Antibody variants against a UPF0033 domain-containing protein

Let us begin with the surface this antibody Fv covered on its target, a UPF0033 domain-containing protein. It was mostly strand, bordered by helix and loop, with hydrophobic side chains lying between charged ones.

Target sequence: MSQEQQMDETADRQLDITAETCPMTFVRTRLALDRMQPGEVLQVLMKGEEPRRNVPRTATEQGHTVLEMVELPEGLTRLRLRKGPA

Starting antibody: VH: EVTLKESGPALVKPTQTLTLTCTFSGFSASAGDFQVGWIRQPPGKALEWLANIFNFDFKVYNPSLKNRLTISKDTSKNQVVLTMTNMDPVDTATYYCARMMDLAFAVWGQGTMVTVSS VL: DIQMTQSPSSLSASVGDRVTITCLASEDVYNDLAWYQQKPGKAPKLLIYAASRLSSGVPSRFSGSGSGTDYTLTISSLQPEDFATYYCQQSSRDPLTFGGGTKVEIK

Predicted complex (target, then binder):
């Protein structure tokens, strides 16, 4: 793996849930994390208040870590999660 | 130009609730990458992380202190507030708030010493 | 929880010495590792983030290295203002955890 990639832009997987609503925001995020190894990073792009409130909370409850949460234009949010141990 | 300052009581009796306020300037409570944390340090001992608050009121707590901590943000006042219930003499420490950027506490307040004693 | 073990817990050194402080994580922290300097009665000051990146305004005699579980802070030529306690901290997984500290004293 290149050490030249930016830390805040680097992710092992990316997921776009901007077109999703509850519960598919959680379901798609959980499914993506289930396919990952501990320590890997998932970047999630989401839109609206419901997923930005609930996706970080449920991921944390499942043992994952929120590394960053950044507001983007037009109601978008970029979330970076580190997959926790099984 | 980024500054944070802790305020609150210097002395608290056992069982009382501690409320600490972090007042900051040089960045907005509504910043898109907002993240502020609280860290404490007992006299002569190592640092212990307590809690972080992100934008959108997402919060994480040290699980060793679960049920005792509440963190909140007052955007209109550029403040973050930490509440810690059921204080005990072992909670005597200097309490710091700090801005987290790039996964590190980049700017710290000066700290406030809180003594818990009968 | 990820335990951060610093060594040594203290050391004595002279101005001009090269100083090396180590931080061992109980599991991989994926370079999400910071180093802080703290002088008595003062708040910690960030020196290094992302294991090896120098914080703004920090002198270039400070450097960070390592990966996985093993990380190092190096001061290439110790100055009088560098006598302080140094802490590592991981931000890879909650709860965020600090090392026990390394006190650098005047010989």
């Amino acid at each position: 793996m290149s050490q030249e990639q930016q830390m805040d832009e680097t992710a092992d997987r990316q997921l776009d849930i901007t077109a999703e609503t509850c519960p598919m925001t959680f379901v798609r995020t959980r499914l993506a994390l289930d396919r990952m190894q501990p320590g890997e990073v998932l970047q999630v792009l989401m839109k609206g208040e419901e997923p930005r409130r609930n996706v970080p909370r449920t991921a944390t409850e499942q043992g994952h870590t929120v590394l960053e949460m950044v507001e983007l234009p037009e109601g978008l949010t970029r979330l970076r999660l580190r997959k926790g141990p099984a | 130009e980024v500054t944070l300052k802790e305020s609150g009581p210097a002395l608290v009796k056992p069982t009382q609730t501690l409320t600490l306020t972090c007042t900051f300037s040089g960045f907005s409570a509504s910043a898109g990458d907002f993240q502020v944390g609280w860290i404490r340090q007992p006299p002569g001992k190592a640092l212990e992380w307590l809690a972080n608050i992100f934008n959108f009121d997402f919060k994480v707590y040290n699980p060793s202190l679960k049920n005792r901590l509440t963190i909140s943000k007052d955007t209109s006042k550029n403040q973050v507030v930490l509440t810690m219930t059921n204080m005990d003499p072992v909670d005597t420490a200097t309490y710091y708030c700090a801005r987290m950027m790039d996964l590190a506490f980049a700017v710290w307040g000066q700290g406030t010493m809180v003594t818990v004693s009968s | 929880d990820i335990q951060m073990t610093q060594s040594p817990s203290s050391l004595s050194a002279s101005v001009g010495d090269r100083v090396t402080i180590t931080c061992l994580a109980s599991e991989d922290v994926y370079n999400d590792l910071a180093w802080y300097q703290q002088k008595p009665g003062k708040a910690p000051k960030l020196l290094i983030y992302a294991a090896s990146r120098l914080s703004s305004g920090v002198p270039s005699r400070f450097s960070g290295s390592g990966s996985g579980t093993d990380y190092t802070l190096t001061i290439s030529s110790l100055q009088p203002e560098d006598f302080a306690t140094y802490y590592c901290q991981q931000s890879s997984r909650d709860p965020l955890t600090f090392g026990g500290g390394t006190k650098v004293e005047i010989k």

All the structures and binding outcomes here were computed, and none was measured. Numbering is sequential along each chain, with antibody residues marked heavy or light.

At the start, three heavy CDR-H2 phenylalanines covered the area around target V66 and M69, while the light chain gathered around target R82. Each mutant was compared with the parent, the best design up to that point.

1. We start with heavy F54L, at a ring that rested against target V66. The predicted effect was negative. Leucine only grazed target V66 and M69, and light D94 lost its backbone hydrogen bond to target T65. A smaller hydrophobe probably could not fill the ring's space.

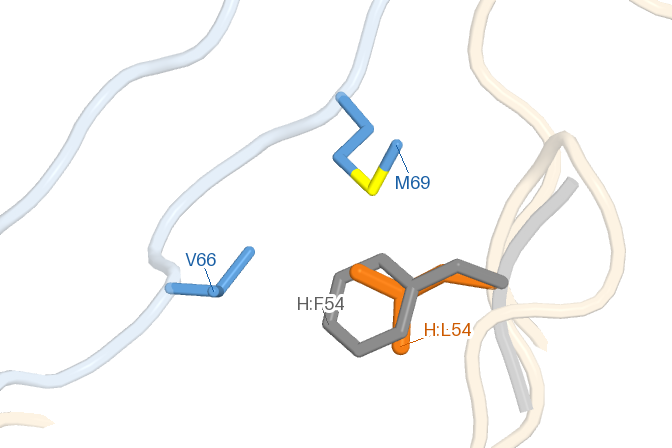
Heavy F54L near target V66 and M69, with the old side chain gray, the new one orange and target residues blue. Only one of the repeated predictions is pictured each time, with dashes for its possible hydrogen bonds; some don't hold up in repeat predictions, and the text doesn't count them.

2. Heavy F56N/V60A replaced a ring lying against target R52, M69, E71 and T77, and a valine brushing target T60. Computed binding went down. Asparagine kept target R52 and M69, hydrogen-bonding to the former's backbone, while alanine made no stable contact. Lost aromatic coverage may explain this, though neither edit was tested alone.

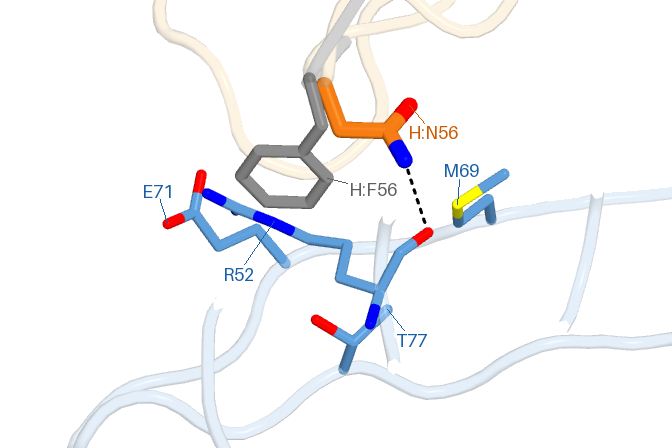
Heavy F56N among target R52, M69, E71 and T77.

3. Heavy F54K returned to the ring on target V66. This mutant was predicted to bind far worse. It could not be placed reliably on the target, so we can only infer that a flexible, charged side chain suited this hydrophobic patch poorly.

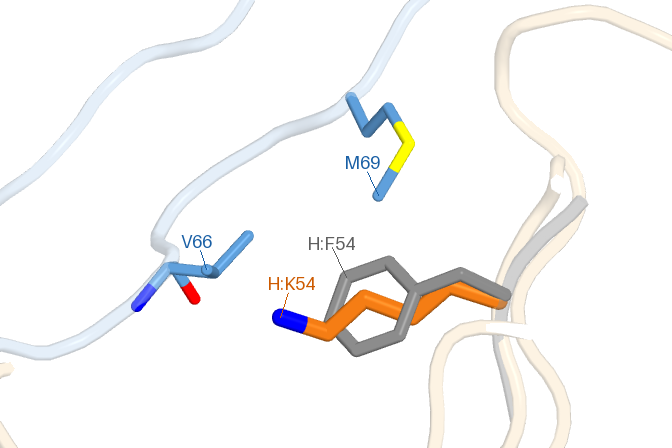
Heavy F54K laid onto the parent's pose, beside target V66 and M69.

4. Next door, heavy N55L changed an asparagine that skimmed target M69 and E71. Predicted affinity was higher, and this became the parent. Leucine settled against target E71, plausibly using the nonpolar stem that glutamate carries beneath its charge.

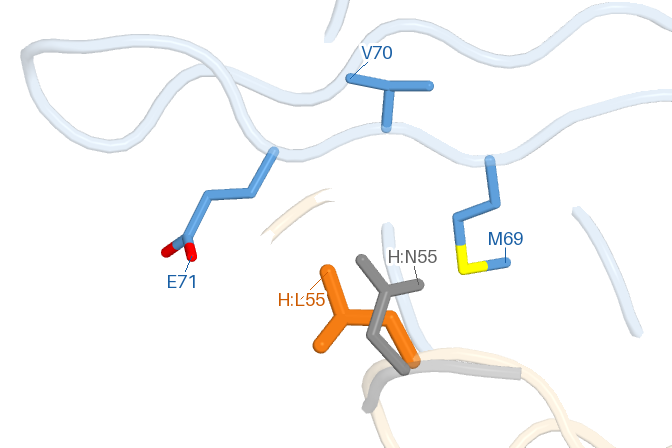
Heavy N55L beside target M69, V70 and E71.

5. In heavy G32S/light Y30F, the CDR-H1 glycine had shared a backbone hydrogen bond with target E71, and the CDR-L1 tyrosine had leaned on target G39 and R82. Computed binding went up, and both edits were carried forward. Serine kept the bond and added packing against target E71, while phenylalanine preserved the tyrosine's contacts. The added packing may have helped, but we cannot divide the credit.

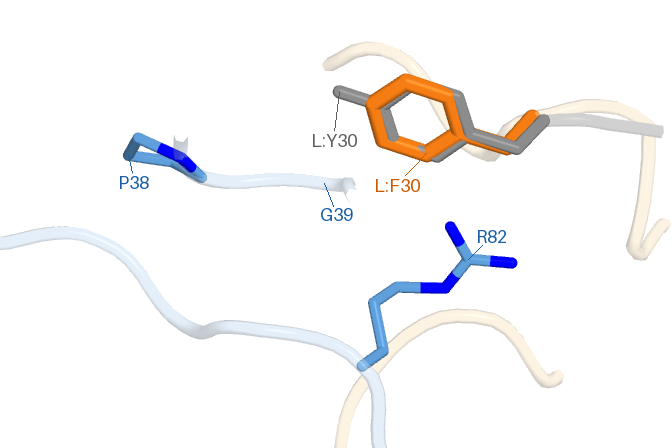
Light Y30F beside target P38, G39 and R82.

6. Heavy D33I/light F30P altered an aspartate just reaching target M69 and V70, and the ring over target G39 and R82. The predicted effect was strongly negative. Isoleucine met target V70 and heavy L55 gained target M69 and V70, but proline held only target R82. Losing the ring or constraining CDR-L1 may have outweighed the gains.

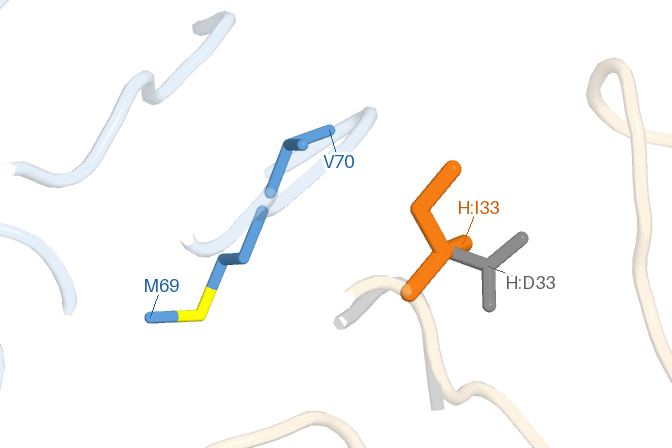
Heavy D33I near target M69 and V70.

7. Heavy S32V/light D94M changed two residues whose backbones bonded to target E71 and T65, respectively. Predicted affinity was much lower. Valine retained serine's contacts, methionine lay against target T65 without the hydrogen bond, and heavy F54 lost a contact it had acquired with target M69. Those losses might be responsible, through either edit.

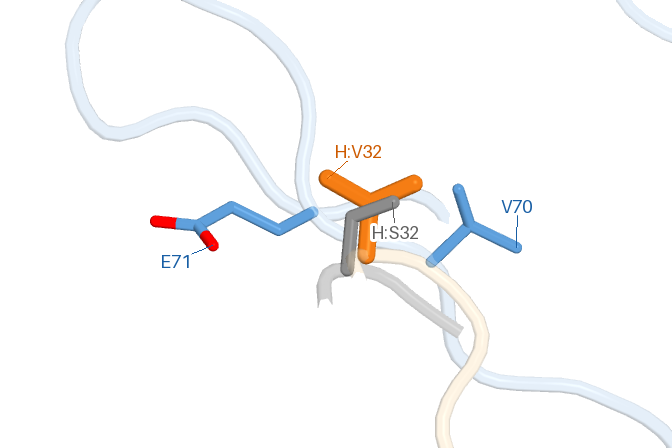
Heavy S32V beside target V70 and E71.

8. In CDR-L3, light R93G removed a side chain resting on target P85. The mutant was predicted to bind worse. Glycine made only a glancing contact with target T65, suggesting that this position needed bulk to reach the target's loop.

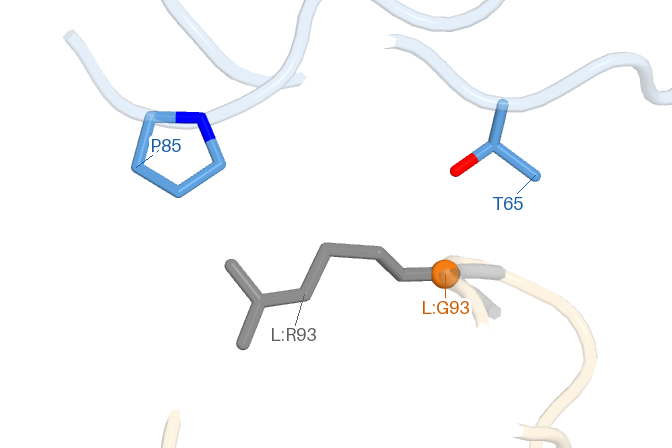
Light R93G with target T65 and P85.

9. Heavy S32R/light S92V replaced the serine at target E71 and another that hydrogen-bonded to target R82 through both backbone and side chain. Computed binding went down sharply. Arginine kept the existing contacts. Valine merely packed against target R82, and its backbone bonded to target T65, while light D94 lost its own bond there. Disruption of this polar network was a likely contributor.

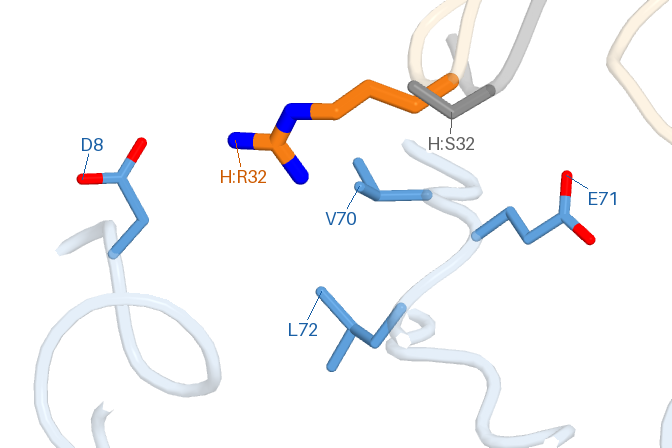
Heavy S32R among target D8, V70, E71 and L72.

10. Heavy S32E changed only the serine at target E71. Here the predicted effect was negative. Glutamate kept the backbone bond and touched target V70 and E71, but heavy F54 lost target M69 and light D94 lost its bond to target T65. Extra bulk, or repulsion between neighboring acids, may have shifted the fit.

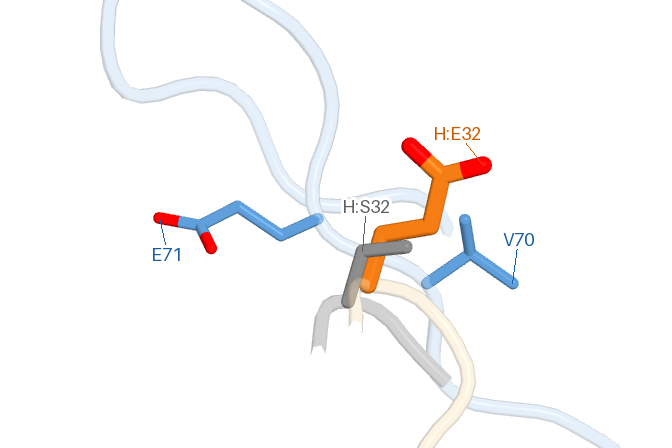
Heavy S32E next to target V70 and E71.

11. Light R93F revisited the arginine on target P85. This mutant was predicted to bind better and became the parent. The ring spread across target G39, R82, G84 and P85, and heavy L55 picked up target M69. Glycine and proline offer good surfaces for a flat ring, and removing a positive charge near target R82 may also have helped.

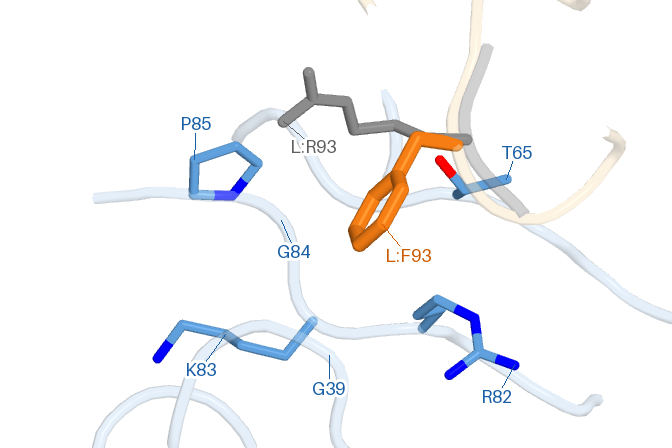
Light R93F among target G39, R82, G84 and P85.

12. Heavy F54N/light D94E exchanged the ring now covering target V66 and M69, and the aspartate bonded to and packed against target T65. Predicted affinity was far lower. Glutamate preserved the aspartate's contacts, but asparagine scarcely reached target M69, and heavy L55 came away from target M69 and E71. That pointed toward weakened CDR-H2 packing, without clearing the light edit.

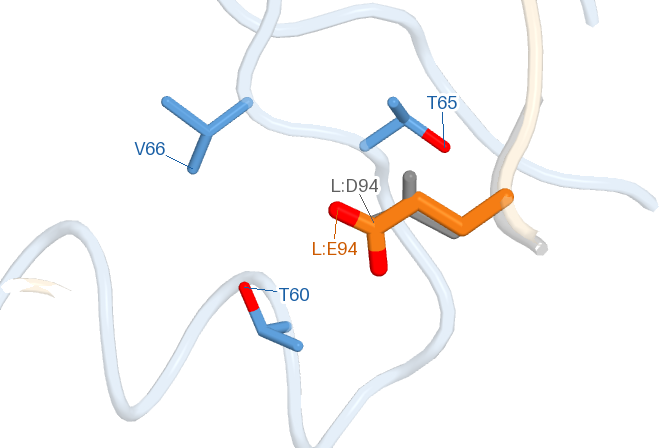
Light D94E near target T60, T65 and V66.

13. Light F93Y/D94T changed the ring spanning target G39, R82, G84 and P85, and its neighbor at target T65. Computed binding was about level, so the parent stayed. Tyrosine kept all but target G39, and threonine kept the backbone bond without the packing. An aromatic ring and that bond apparently sufficed.

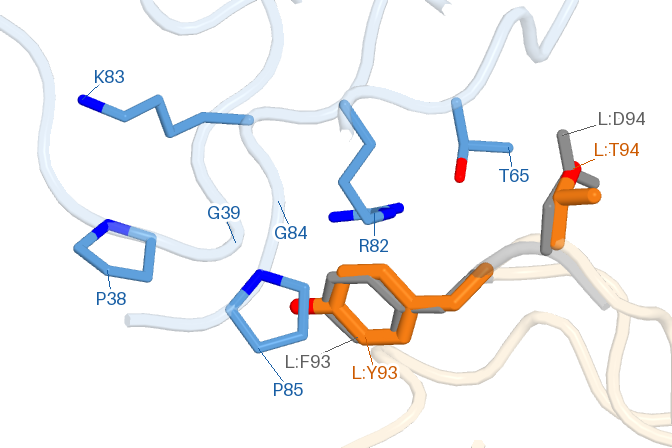
Light F93Y/D94T with target G39, T65, R82, G84 and P85.

14. Heavy S30K replaced a serine in faint contact with target E71. The predicted effect was roughly neutral, and the edit was not kept. Lysine found no lasting partner, presumably because it sat at the rim of the interface.

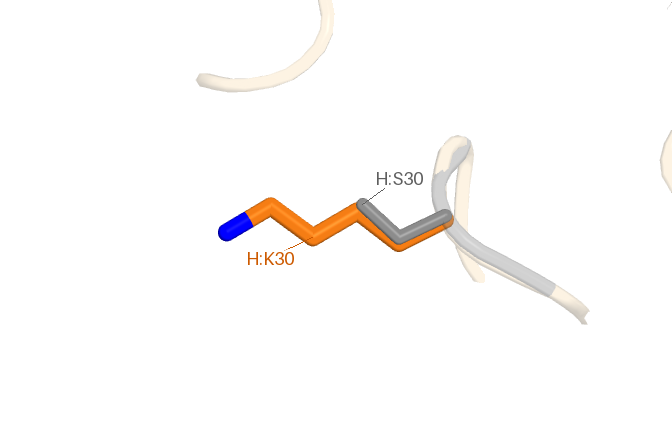
Heavy S30K, with no target residue close enough to draw.

15. Heavy F54G/light D32E removed the ring on target V66 and M69 and lengthened an aspartate salt-bridged to target R82. Predicted affinity was lower. Glycine had no consistent contact, and glutamate only brushed target R82. Either loss could have mattered, and the second reminds us that salt bridges depend on geometry as well as charge.

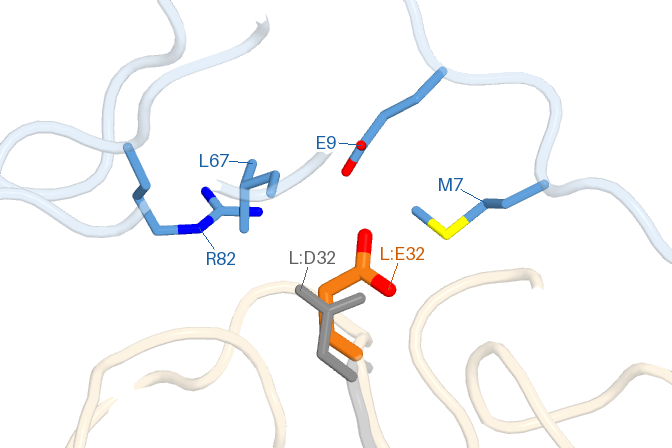
Light D32E among target M7, E9, L67 and R82.

16. Heavy L55Q/L103N swapped two leucines, one by now against target M69, V70 and E71, the other reaching from CDR-H3 to target L67. Computed binding went down. Glutamine hydrogen-bonded to target E71, while asparagine hardly met target L67. The new bond probably did not repay the lost hydrophobic packing.

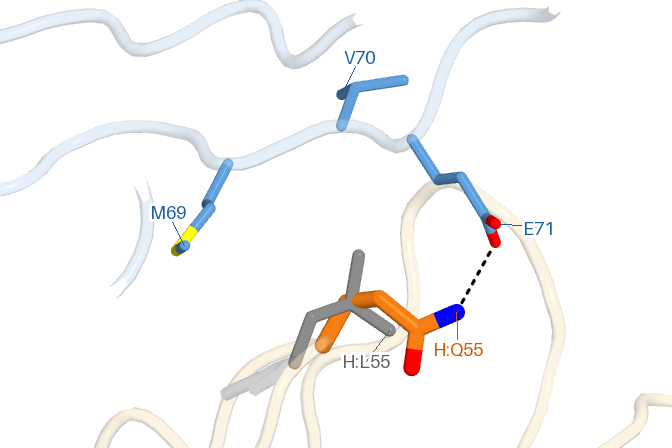
Heavy L55Q beside target M69, V70 and E71.

17. Light F30Y/D94G altered the ring on target G39 and R82 and the aspartate at target T65. Predicted affinity was essentially unchanged, and the parent remained. Tyrosine made the same contacts, and even glycine kept the bond to target T65, suggesting that the backbone did the main work there.

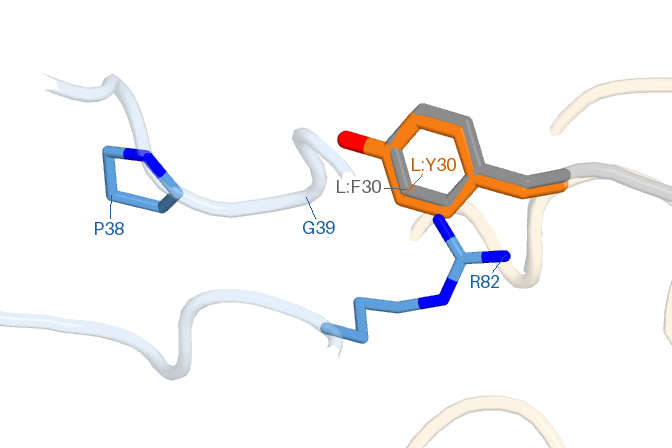
Light F30Y near target P38, G39 and R82.

The best design overall was therefore mutant 11, carrying heavy G32S/N55L and light Y30F/R93F. It was predicted to bind far better than the start, and its interface was modelled with confidence.

Final antibody: VH: EVTLKESGPALVKPTQTLTLTCTFSGFSASASDFQVGWIRQPPGKALEWLANIFLFDFKVYNPSLKNRLTISKDTSKNQVVLTMTNMDPVDTATYYCARMMDLAFAVWGQGTMVTVSS VL: DIQMTQSPSSLSASVGDRVTITCLASEDVFNDLAWYQQKPGKAPKLLIYAASRLSSGVPSRFSGSGSGTDYTLTISSLQPEDFATYYCQQSSFDPLTFGGGTKVEIK

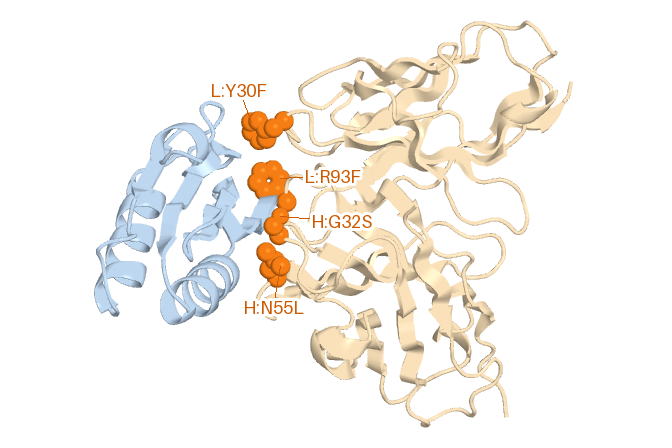
The whole final complex, with the target pale blue, the antibody pale orange and side chains that differ from the start as orange spheres.

So what did this target want? On the heavy side, the predictions favored rings at F54 and probably F56, alongside the untested F58, to cover the patch around target V66 and M69. They favored leucine at heavy 55 and probably 103, and a small residue at heavy 32, bonded through its backbone to target E71.

On the light side, they favored an aromatic at 93 over the target's loop, and accepted phenylalanine or tyrosine at 30. Light D32 and S92 supplied short polar partners for target R82, though both were tested only in paired edits. Light 94 tolerated aspartate, threonine or glycine, each keeping the backbone bond to target T65.

The predictions argued against shrinking or charging heavy F54, stripping light 93 of its side chain, or putting glutamate at heavy 32. Less directly, they warned against other bulky residues at heavy 32, proline at light 30, long side chains at light 94, and disturbing the bonds around target R82.